# Fitting a Nanobody to a Mixed Surface on RimI

The target is RimI from Paenibacillus, the enzyme that acetylates ribosomal protein S18. The site considered here poses an awkward chemical problem. Greasy side chains lie close to acidic ones, with a few basic residues among them, so a binder must bury hydrophobic surface without stranding a charge. The binder is a nanobody, which meets the target mainly through its three variable loops, CDR1, CDR2 and CDR3. Every structure and every effect on binding described below is a computed prediction; nothing has been tested at the bench.

Residue numbers simply count along each chain and do not follow an antibody numbering scheme.

Target sequence: MLRLRKPKRDDPLIYKLIVKELIPQSHLQWDQQQILDDLPDRLGEGVTYVETTRGRFMGFIHVFKHQENLVIDMLAVDSRYQGTGIGSKLLEKAEHYGLLKKCRQSVLLSDYGNEQAKRFYLRHGYHIARFLPSVICYEMTKKL

Starting nanobody, the first current lead: EVQLVESGGGLVQAGGSLRLSCVASGINVLVEILAWYRQPPGNERDWVATIFSWFTSYADSVKGRFTVSRDNAKNTLYLQMNSLEPEDTATYYCWDYQNEIWGQGTLVTVSS

Modelled complex:
């Protein structure tokens, strides 16, 4: 079931997915206390959609509008449910939100070493706009 | 309008500490990719540190001595500089990757 985030119910599970699925894909240093301190405020910007099925927290996407861009801040699917179309459902929902907010394009950062994410976004019509060396990420964009 | 204003520079003896601040307006420091650069006298700007999401990255020359952080309530980026060396003497700038905007800089002088 695709739905809006419920902070008290979902935030502990979102935190676990960040640590489990997103952090290992980065070449950067990270700070667990920084995640705990910042997550409620970060998720308070924009909108978060979650995918759940009868007690199973399967994935989430967090997005916000920045000027004319829909920024895909985070997208994570539990490894047990990857390859089942959940990521595509979350992305399509967020892109629709971007259209409703009059965004001209969607923008995200994909970690250099995350070939699965890069292929996923390429399949959904994104292209690599540039490489950002200081964070070791590709900036990827798609016209909405 | 996006603005970045650095402060906290000054004269400090080798081995000392300073904390630089970069107050932002027109952006939210929590969601931006923000960095510190420094320009030693007569040289080009060198990357120092970046903060993005929950991640930080540091130039090898400052690892273990410098720490970048944010205060979301004050919309401010910080650079804590410890164990300062004369080679750390530079004008320090904050940078916003998404908007490609520099601050005006704050001078740090480390004396022997």
């Amino acid at each position: 079931m695709l739905r809006l985030r419920k902070p008290k119910r979902d935030d502990p599970l979102i935190y676990k997915l960040i640590v489990k699925e997103l952090i290992p894909q980065s070449h950067l240093q990270w700070d667990q206390q920084q995640i705990l301190d910042d997550l409620p405020d970060r998720l308070g910007e924009g909108v978060t959609y979650v995918e759940t099925t009868r007690g199973r927290f399967m994935g989430f996407i967090h997005v916000f509008k920045h000027q004319e861009n829909l920024v895909i801040d985070m997208l994570a699917v539990d490894s047990r449910y990857q390859g089942t179309g959940i990521g595509s459902k979350l992305l399509e929902k967020a892109e629709h939100y971007g259209l409703l907010k009059k965004c001209r394009q969607s923008v995200l950062l994909s970690d250099y070493g995350n070939e699965q994410a890069k292929r996923f976004y390429l399949r959904h019509g994104y292209h690599i706009a540039r490489f950002l060396p200081s964070v070791i990420c590709y900036e990827m964009t798609k016209k909405l | 309008e996006v603005q970045l204003v650095e402060s906290g520079g000054g004269l400090v003896q080798a081995g000392g500490s300073l904390r630089l601040s970069c107050v932002a307006s027109g952006i939210n420091v929590l969601v931006e990719i923000l960095a510190w650069y420094r320009q030693p006298p007569g040289n080009e700007r060198d990357w120092v540190a970046t903060i993005f999401s929950w991640f930080t990255s540091y130039a090898d020359s400052v690892k273990g001595r410098f720490t970048v952080s944010r205060d979301n309530a004050k919309n401010t980026l910080y650079l804590q500089m410890n164990s300062l060396e004369p080679e750390d003497t530079a004008t320090y700038y904050c940078w916003d990757y998404q908007n490609e905007i520099w601050g005006q800089g704050t001078l740090v002088t480390v004396s022997s």

## CDR1 and CDR3 against the acidic helix

What happens when two hydrophobic CDR1 residues of the binder turn polar, L30→D and I33→N?

The mutant is predicted to be strongly deleterious, and the starting design remains the current lead. There, binder L30 lies against target D38, D41 and R42, and its backbone hydrogen-bonds to R42, while I33 touches target L109. The mutant's pose is too uncertain to read new contacts from. One plausible inference is that an acid at position 30 is repelled by D38 and D41, though the pair of replacements cannot be separated.

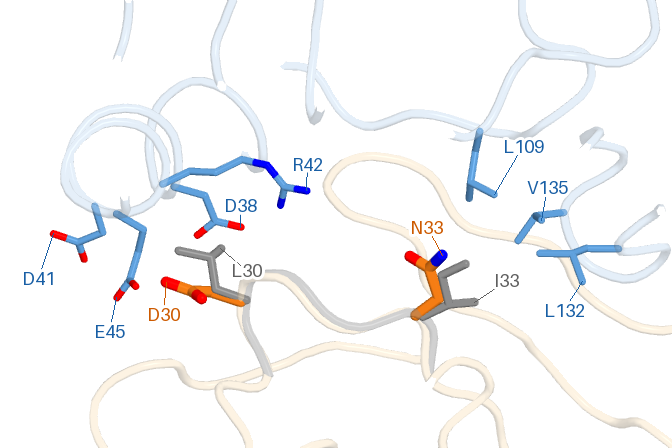
Close-up of L30→D and I33→N, with old side chains gray, new ones orange and target residues, including D38, D41, R42 and L109, in blue; the mutant is laid onto the earlier design's pose. Here and below, any dashes link polar atoms that lie close in one sampled model; the discussion ignores those that don't recur across predictions.

Would an aromatic ring serve better at the same CDR1 position, in L30→F, when combined with N99→S in CDR3?

This mutant is inferior by the score, so the lead is unchanged. In the lead, L30 holds its place by target D38, D41 and R42, and binder N99 hydrogen-bonds to target Q67. Again the model gives no trustworthy pose for the mutant. Phenylalanine is as hydrophobic as leucine, so the contacts offer no clear reason, and either replacement could be responsible.

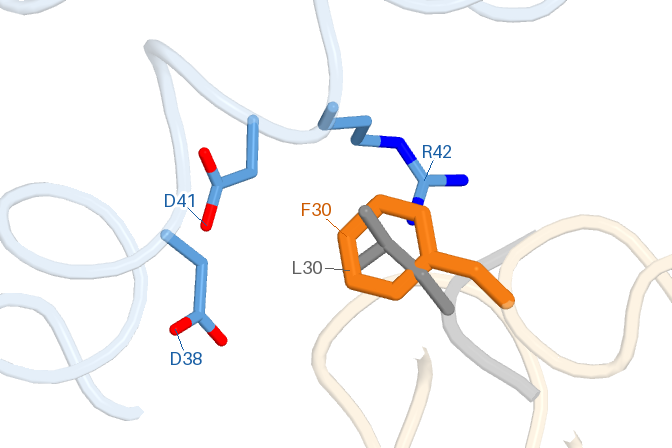
Close-up of L30→F beside target residues D38, D41 and R42.

## The tip of CDR2

What if the bulky F55 at the CDR2 tip is stripped to glycine, F55→G, while CDR3 takes N99→D?

The predicted effect is positive, and both replacements are carried forward. F55 had packed on target I23, S26, L28 and W30; G55 only grazes L28, Q29 and W30. D99 keeps the hydrogen bond to target Q67 and adds one to H66, which it also packs against. Elsewhere, binder E32 gains a hydrogen bond to H66, and W54 gains packing on W30 and a hydrogen bond to D38, while Y97 loses its hydrogen bond to S134. Glycine's small size may give W54 more room, but the two replacements were not tested apart.

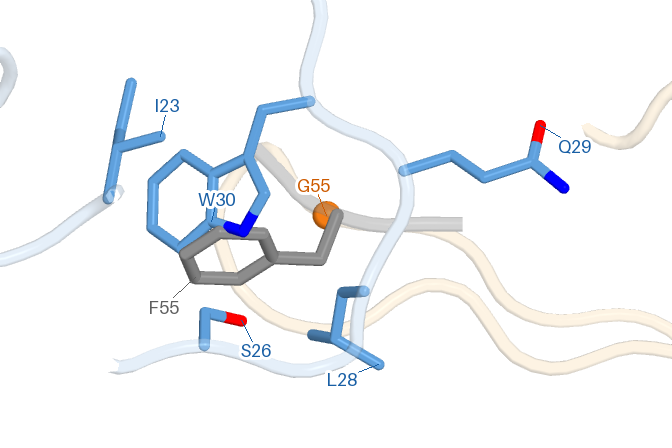
Close-up of F55→G near target residues I23, S26, L28, Q29 and W30.

Next door in CDR2, can a smaller aromatic replace the tryptophan, W54→F?

Yes: predicted affinity is higher, and F54 joins the current lead. W54 had packed on target W30, Q34, I35, D38, L39, R42 and M74, with a hydrogen bond to D38. F54 keeps all of that packing except Q34 and gives up the hydrogen bond. It remains aromatic and hydrophobic, which suits the greasy part of this pocket, but the contacts do not show why it should surpass tryptophan.

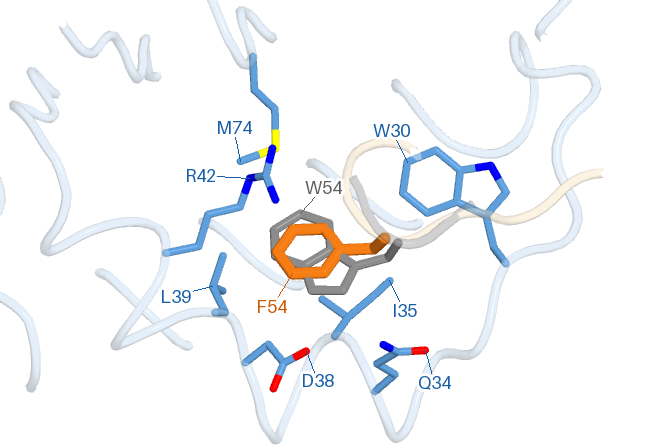
Close-up of W54→F among target residues W30, I35, D38, L39, R42 and M74.

## Charges and fit across the three loops

How does the lead respond to one replacement in each loop: N28→K in CDR1, S53→G in CDR2 and E100→K in CDR3?

The trio is computed to be favorable and becomes the current lead. N28 had hydrogen-bonded to target E45; K28 forms a salt bridge with it and packs on it. S53 had grazed target W30, R42 and D73, and G53 grazes only R42. E100 had a salt bridge with target R130, whereas K100 brings a like charge near it. The lysine at 28 probably suits acidic E45, while the change at 100 looks awkward on charge alone. The gain belongs to the set.

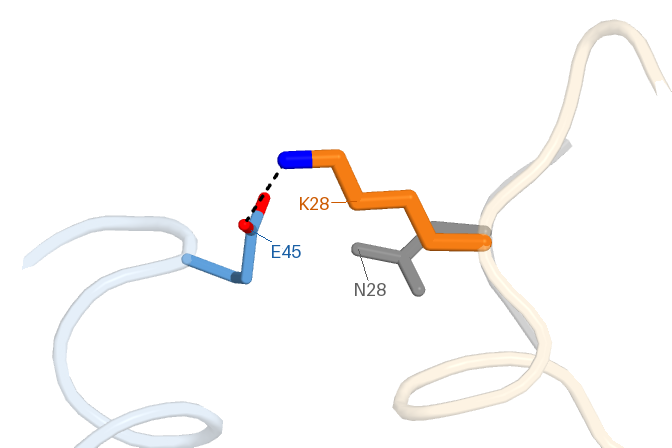
Close-up of N28→K beside target residue E45.

What does reshaping three contact residues do, with L30→M in CDR1 and F52→V and S57→N in CDR2?

The mutant is superior by the score, and all three replacements are kept. M30 still packs on target D41 and R42, trades D38 for E45, and retains its backbone hydrogen bond to R42. V52 touches only V135, where F52 had also reached L28 and L109. N57 keeps the hydrogen bond to the backbone of S134 and adds packing on L28. Binder Y97 now packs on E139, yet framework residues R70 and N72 lose their salt bridge and hydrogen bond to D38. With gains and losses so mixed, the contacts do not account for the improvement.

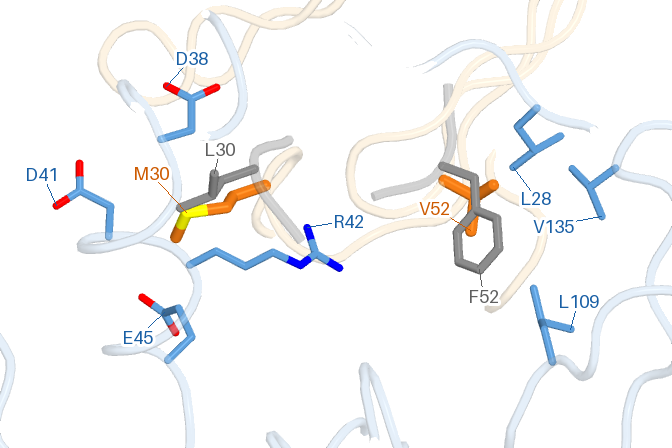
Close-up of L30→M and F52→V, with target residues D38, D41, R42, E45, L109 and V135 among those drawn.

## The floor of CDR2 and its neighbors

Is it useful to restore the large ring in CDR2, V52→F, alongside the CDR3 replacements Q98→P and D99→N?

The combination is predicted to be deleterious, and the lead stands. F52 regains packing on target L28 and L109 while keeping V135. N99 preserves the hydrogen bond to Q67 that D99 made. The visible loss is at 98, where glutamine packed on target H66 and proline merely grazes it. That may contribute, but no single replacement can be blamed.

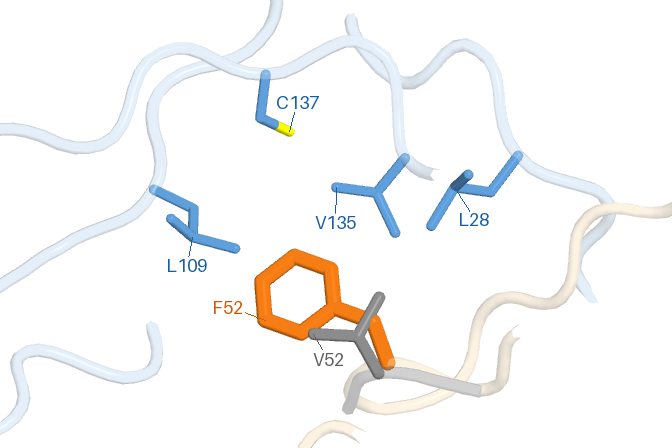
Close-up of V52→F near target residues L28, L109, V135 and C137.

Can proline stand in for threonine in CDR2, T56→P?

Predicted affinity is lower, so T56 stays. This is a single replacement, and its contacts look healthy: the backbone-to-backbone hydrogen bond with target Q29 survives, and P56 also packs on Q29. Binder T50 even gains a hydrogen bond to S134, and V52 gains packing on L109. Nothing in the contacts explains the decline.

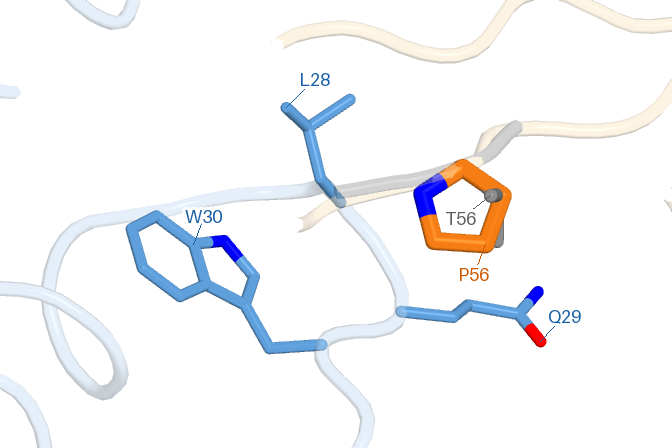
Close-up of T56→P beside target residues L28, Q29 and W30.

What if the aromatic at the CDR2 tip becomes more polar, F54→H, as CDR3 becomes greasier, D99→I?

This mutant is computed to be strongly unfavorable and is not adopted. H54 keeps only target W30 and I35, losing the packing F54 had on D38, L39, R42 and M74. I99 exchanges the hydrogen bond to Q67 for packing on Q67 and H66. Binder I33 gains contact with L109, while K100 again sits near like-charged R130. Histidine's greater polarity probably suits the hydrophobic pocket poorly, although D99→I may share the cost.

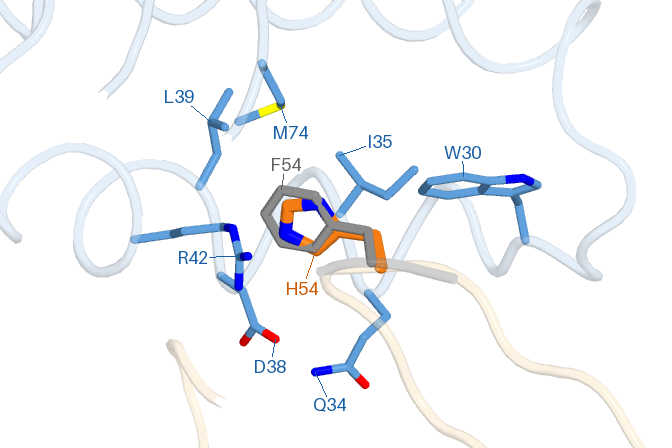
Close-up of F54→H with target residues W30, I35, D38, L39, R42 and M74 among those drawn.

Could longer polar side chains reach further from CDR2, with G55→Q and T56→K, while CDR1 takes I33→T?

The predicted effect is negative, and the lead is retained. Q55 hydrogen-bonds to target S26 and W30 and packs on L28 and W30, where G55 only grazed its neighbors. K56 keeps the backbone hydrogen bond with Q29 and adds a salt bridge and packing with D31. Binder F54 also gains a backbone hydrogen bond with D31 and packing on Q34. The only contact lost is I33's light touch on L109, so the contacts leave the result unexplained.

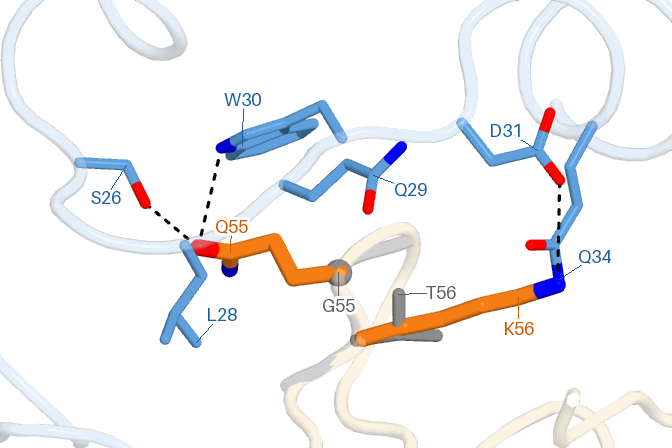
Close-up of G55→Q and T56→K near target residues S26, L28, Q29, W30 and D31.

## From CDR1 into the CDR2 floor

Does added bulk help when V31→Y in CDR1 is joined by T50→I and V52→I in CDR2?

The mutant is inferior by the score, and none of the three is kept. Y31 retains V31's packing on target E45 and F64, adds R42, and hydrogen-bonds to the backbone of D41. I50 packs on S134 as well as V135, the residue T50 touches. I52 moves from V135 to L109, and binder M30 loses its contact with E45. These shifts do not clearly explain the poorer prediction.

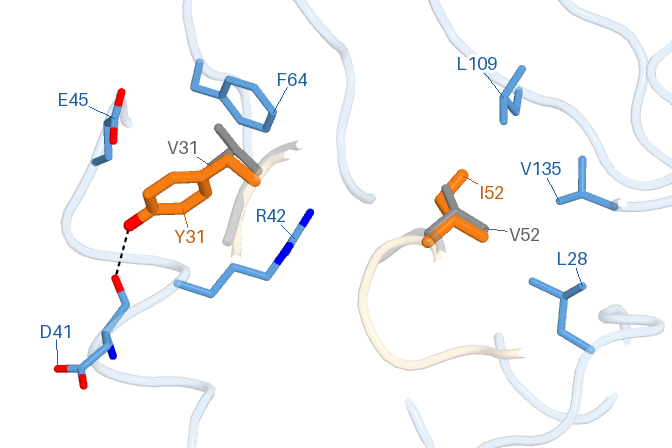
Close-up of V31→Y and V52→I, with target residues D41, R42, E45, F64, L109 and V135 among those drawn.

How does CDR2 fare with T50→S, F54→K and T56→Q together?

Predicted affinity is far lower, and the lead does not change. K54 only skims target Q29, W30, I35, R42 and D73, in place of F54's broad packing. S50 touches S134 rather than V135, while Q56 keeps the backbone hydrogen bond to Q29. Binder I33 gains L109 and Y97 gains a hydrogen bond to R130, but M30 loses its backbone hydrogen bond to R42. A charged lysine is probably a poor substitute for a greasy ring here, though the other two replacements may matter.

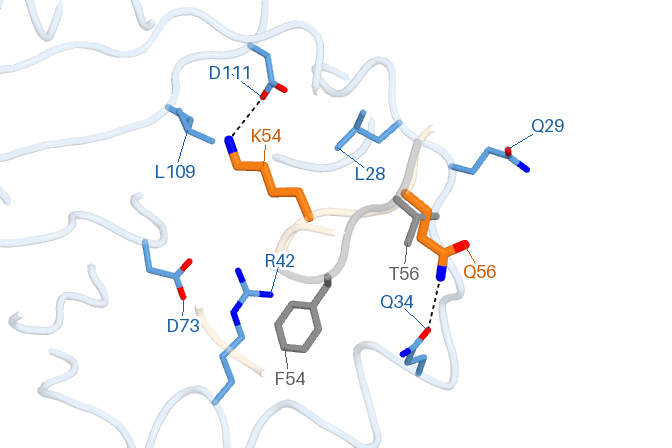
Close-up of F54→K and T56→Q, with target residues Q29, R42 and D73 among those drawn.

What follows from G55→N, N57→G and Y58→S, three neighboring CDR2 replacements?

They are predicted to be strongly deleterious as a group, so the lead holds. N55 packs on target L28 and W30, and binder F54 gains a backbone hydrogen bond with D31 and packing on Q34. Against that, G57 loses N57's packing on L28 and its hydrogen bond to the backbone of S134, and S58 loses Y58's packing on Q29. The smaller side chains at 57 and 58 probably leave too little to hold the target.

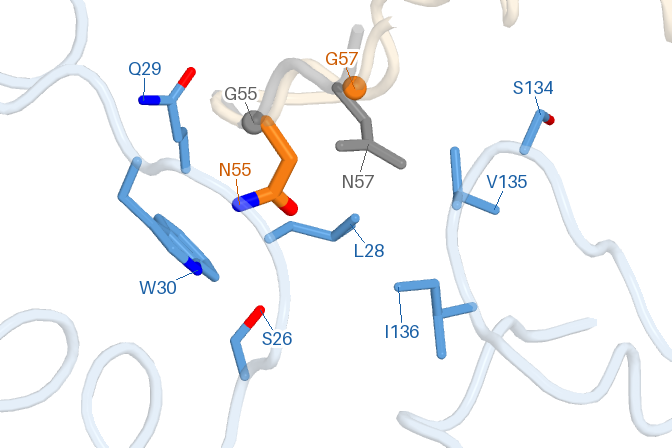
Close-up of G55→N and N57→G near target residues including L28, Q29, W30, S134 and V135.

Back in CDR1, what does V31→P do by itself?

It is computed to be highly unfavorable, and V31 remains. V31 packs on target E45 and F64; P31 has no lasting contact. The disturbance spreads: binder K28 loses its salt bridge with E45, and M30 loses both its packing on D41 and its backbone hydrogen bond to R42. E32 gains a salt bridge with R42 but comes near like-charged D73, and I33 gains L109. Losing the opposite-charge pairing at E45 is one likely part of the cost.

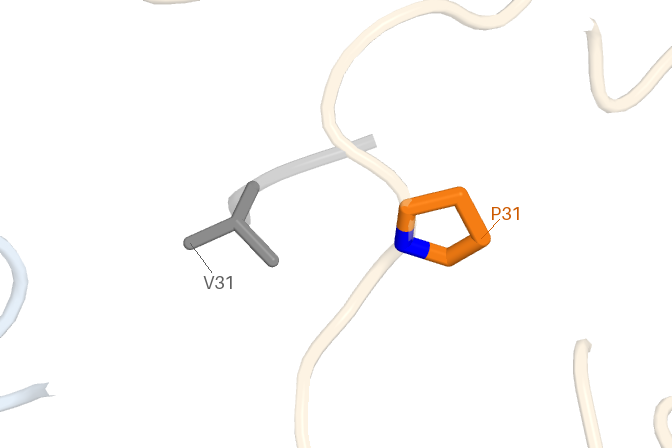
Close-up of V31→P, with the old binder laid onto the new pose and no target residue close enough to be drawn.

## CDR2 and CDR3 at the strand edge

Do T50→I in CDR2 and D99→N in CDR3 alter the balance?

The pair is predicted to be neutral, and the current lead is left as it was. I50 keeps T50's packing on target V135 and adds S134. N99 makes the same hydrogen bond to Q67 as D99. With these contacts preserved, a near tie is unsurprising.

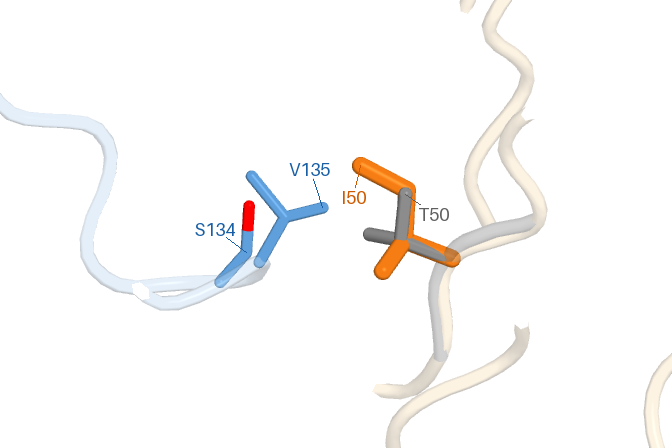
Close-up of T50→I beside target residues S134 and V135.

Can aromatic, uncharged side chains take over in K28→W of CDR1 and Y97→F of CDR3?

The predicted effect is negative, and neither is adopted. W28 finds no lasting contact, forfeiting K28's salt bridge and packing with target E45. F97 only brushes S134, whereas Y97 packs on L132 and E139 and hydrogen-bonds to E139. Binder T50 gains a hydrogen bond to S134. The loss of polar and charged partners for the two acids probably matters, but the replacements are not separated.

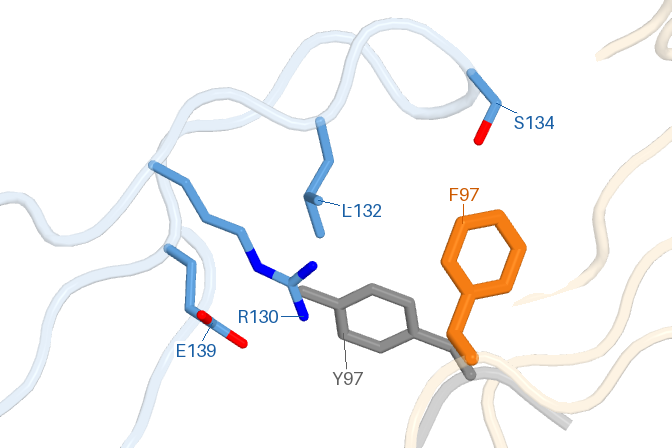
Close-up of Y97→F near target residues R130, L132, S134 and E139.

The overall best is therefore the lead that took in L30→M, F52→V and S57→N on top of the earlier gains. Its predicted affinity is far higher than the starting design's, and its modelled interface is confident.

Final nanobody: EVQLVESGGGLVQAGGSLRLSCVASGIKVMVEILAWYRQPPGNERDWVATIVGFGTNYADSVKGRFTVSRDNAKNTLYLQMNSLEPEDTATYYCWDYQDKIWGQGTLVTVSS

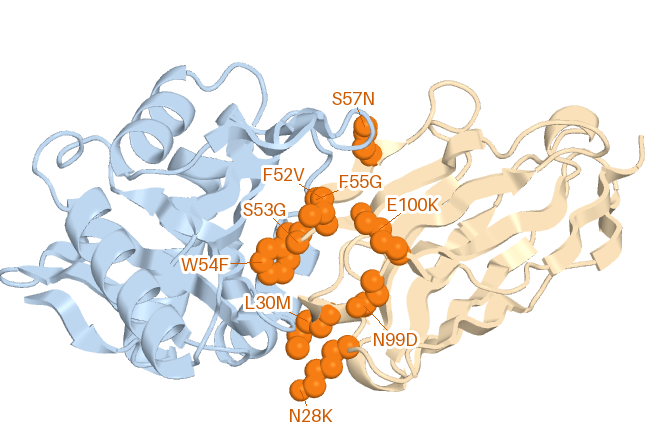
The whole final complex, with the target pale blue, the binder pale orange and the side chains that differ from the start shown as orange spheres.

## What this target wants from a binder

The predictions favor a hydrophobic aromatic at binder position 54, set among target W30, I35, L39 and M74. Phenylalanine beats tryptophan there in a direct comparison, while histidine and lysine appear only in strongly unfavorable combinations. Glycine at 55 belongs to the best design, and both larger polar substitutes came in losing groups.

In CDR1, V31 deserves protection: proline alone is strongly unfavorable, and tyrosine did not help in company. A lysine at 28 suits acidic E45, and methionine at 30 sits well beside D41 and R42. Aspartate at 30 is best avoided near those acids, although it was tried only with a second replacement.

Along the strand edge, the predictions favor Y97 for L132 and E139, and N57 and Y58 for S134, L28 and Q29, all with the caution that their substitutes were tested in groups. Position 99 wants a polar residue that can bond to Q67; aspartate and asparagine look interchangeable. Position 50 seems to tolerate threonine or isoleucine, and T56 is preferable to proline.

The broader warning is against counting contacts. Several mutants gained hydrogen bonds, packing or a salt bridge and were still predicted to bind less well.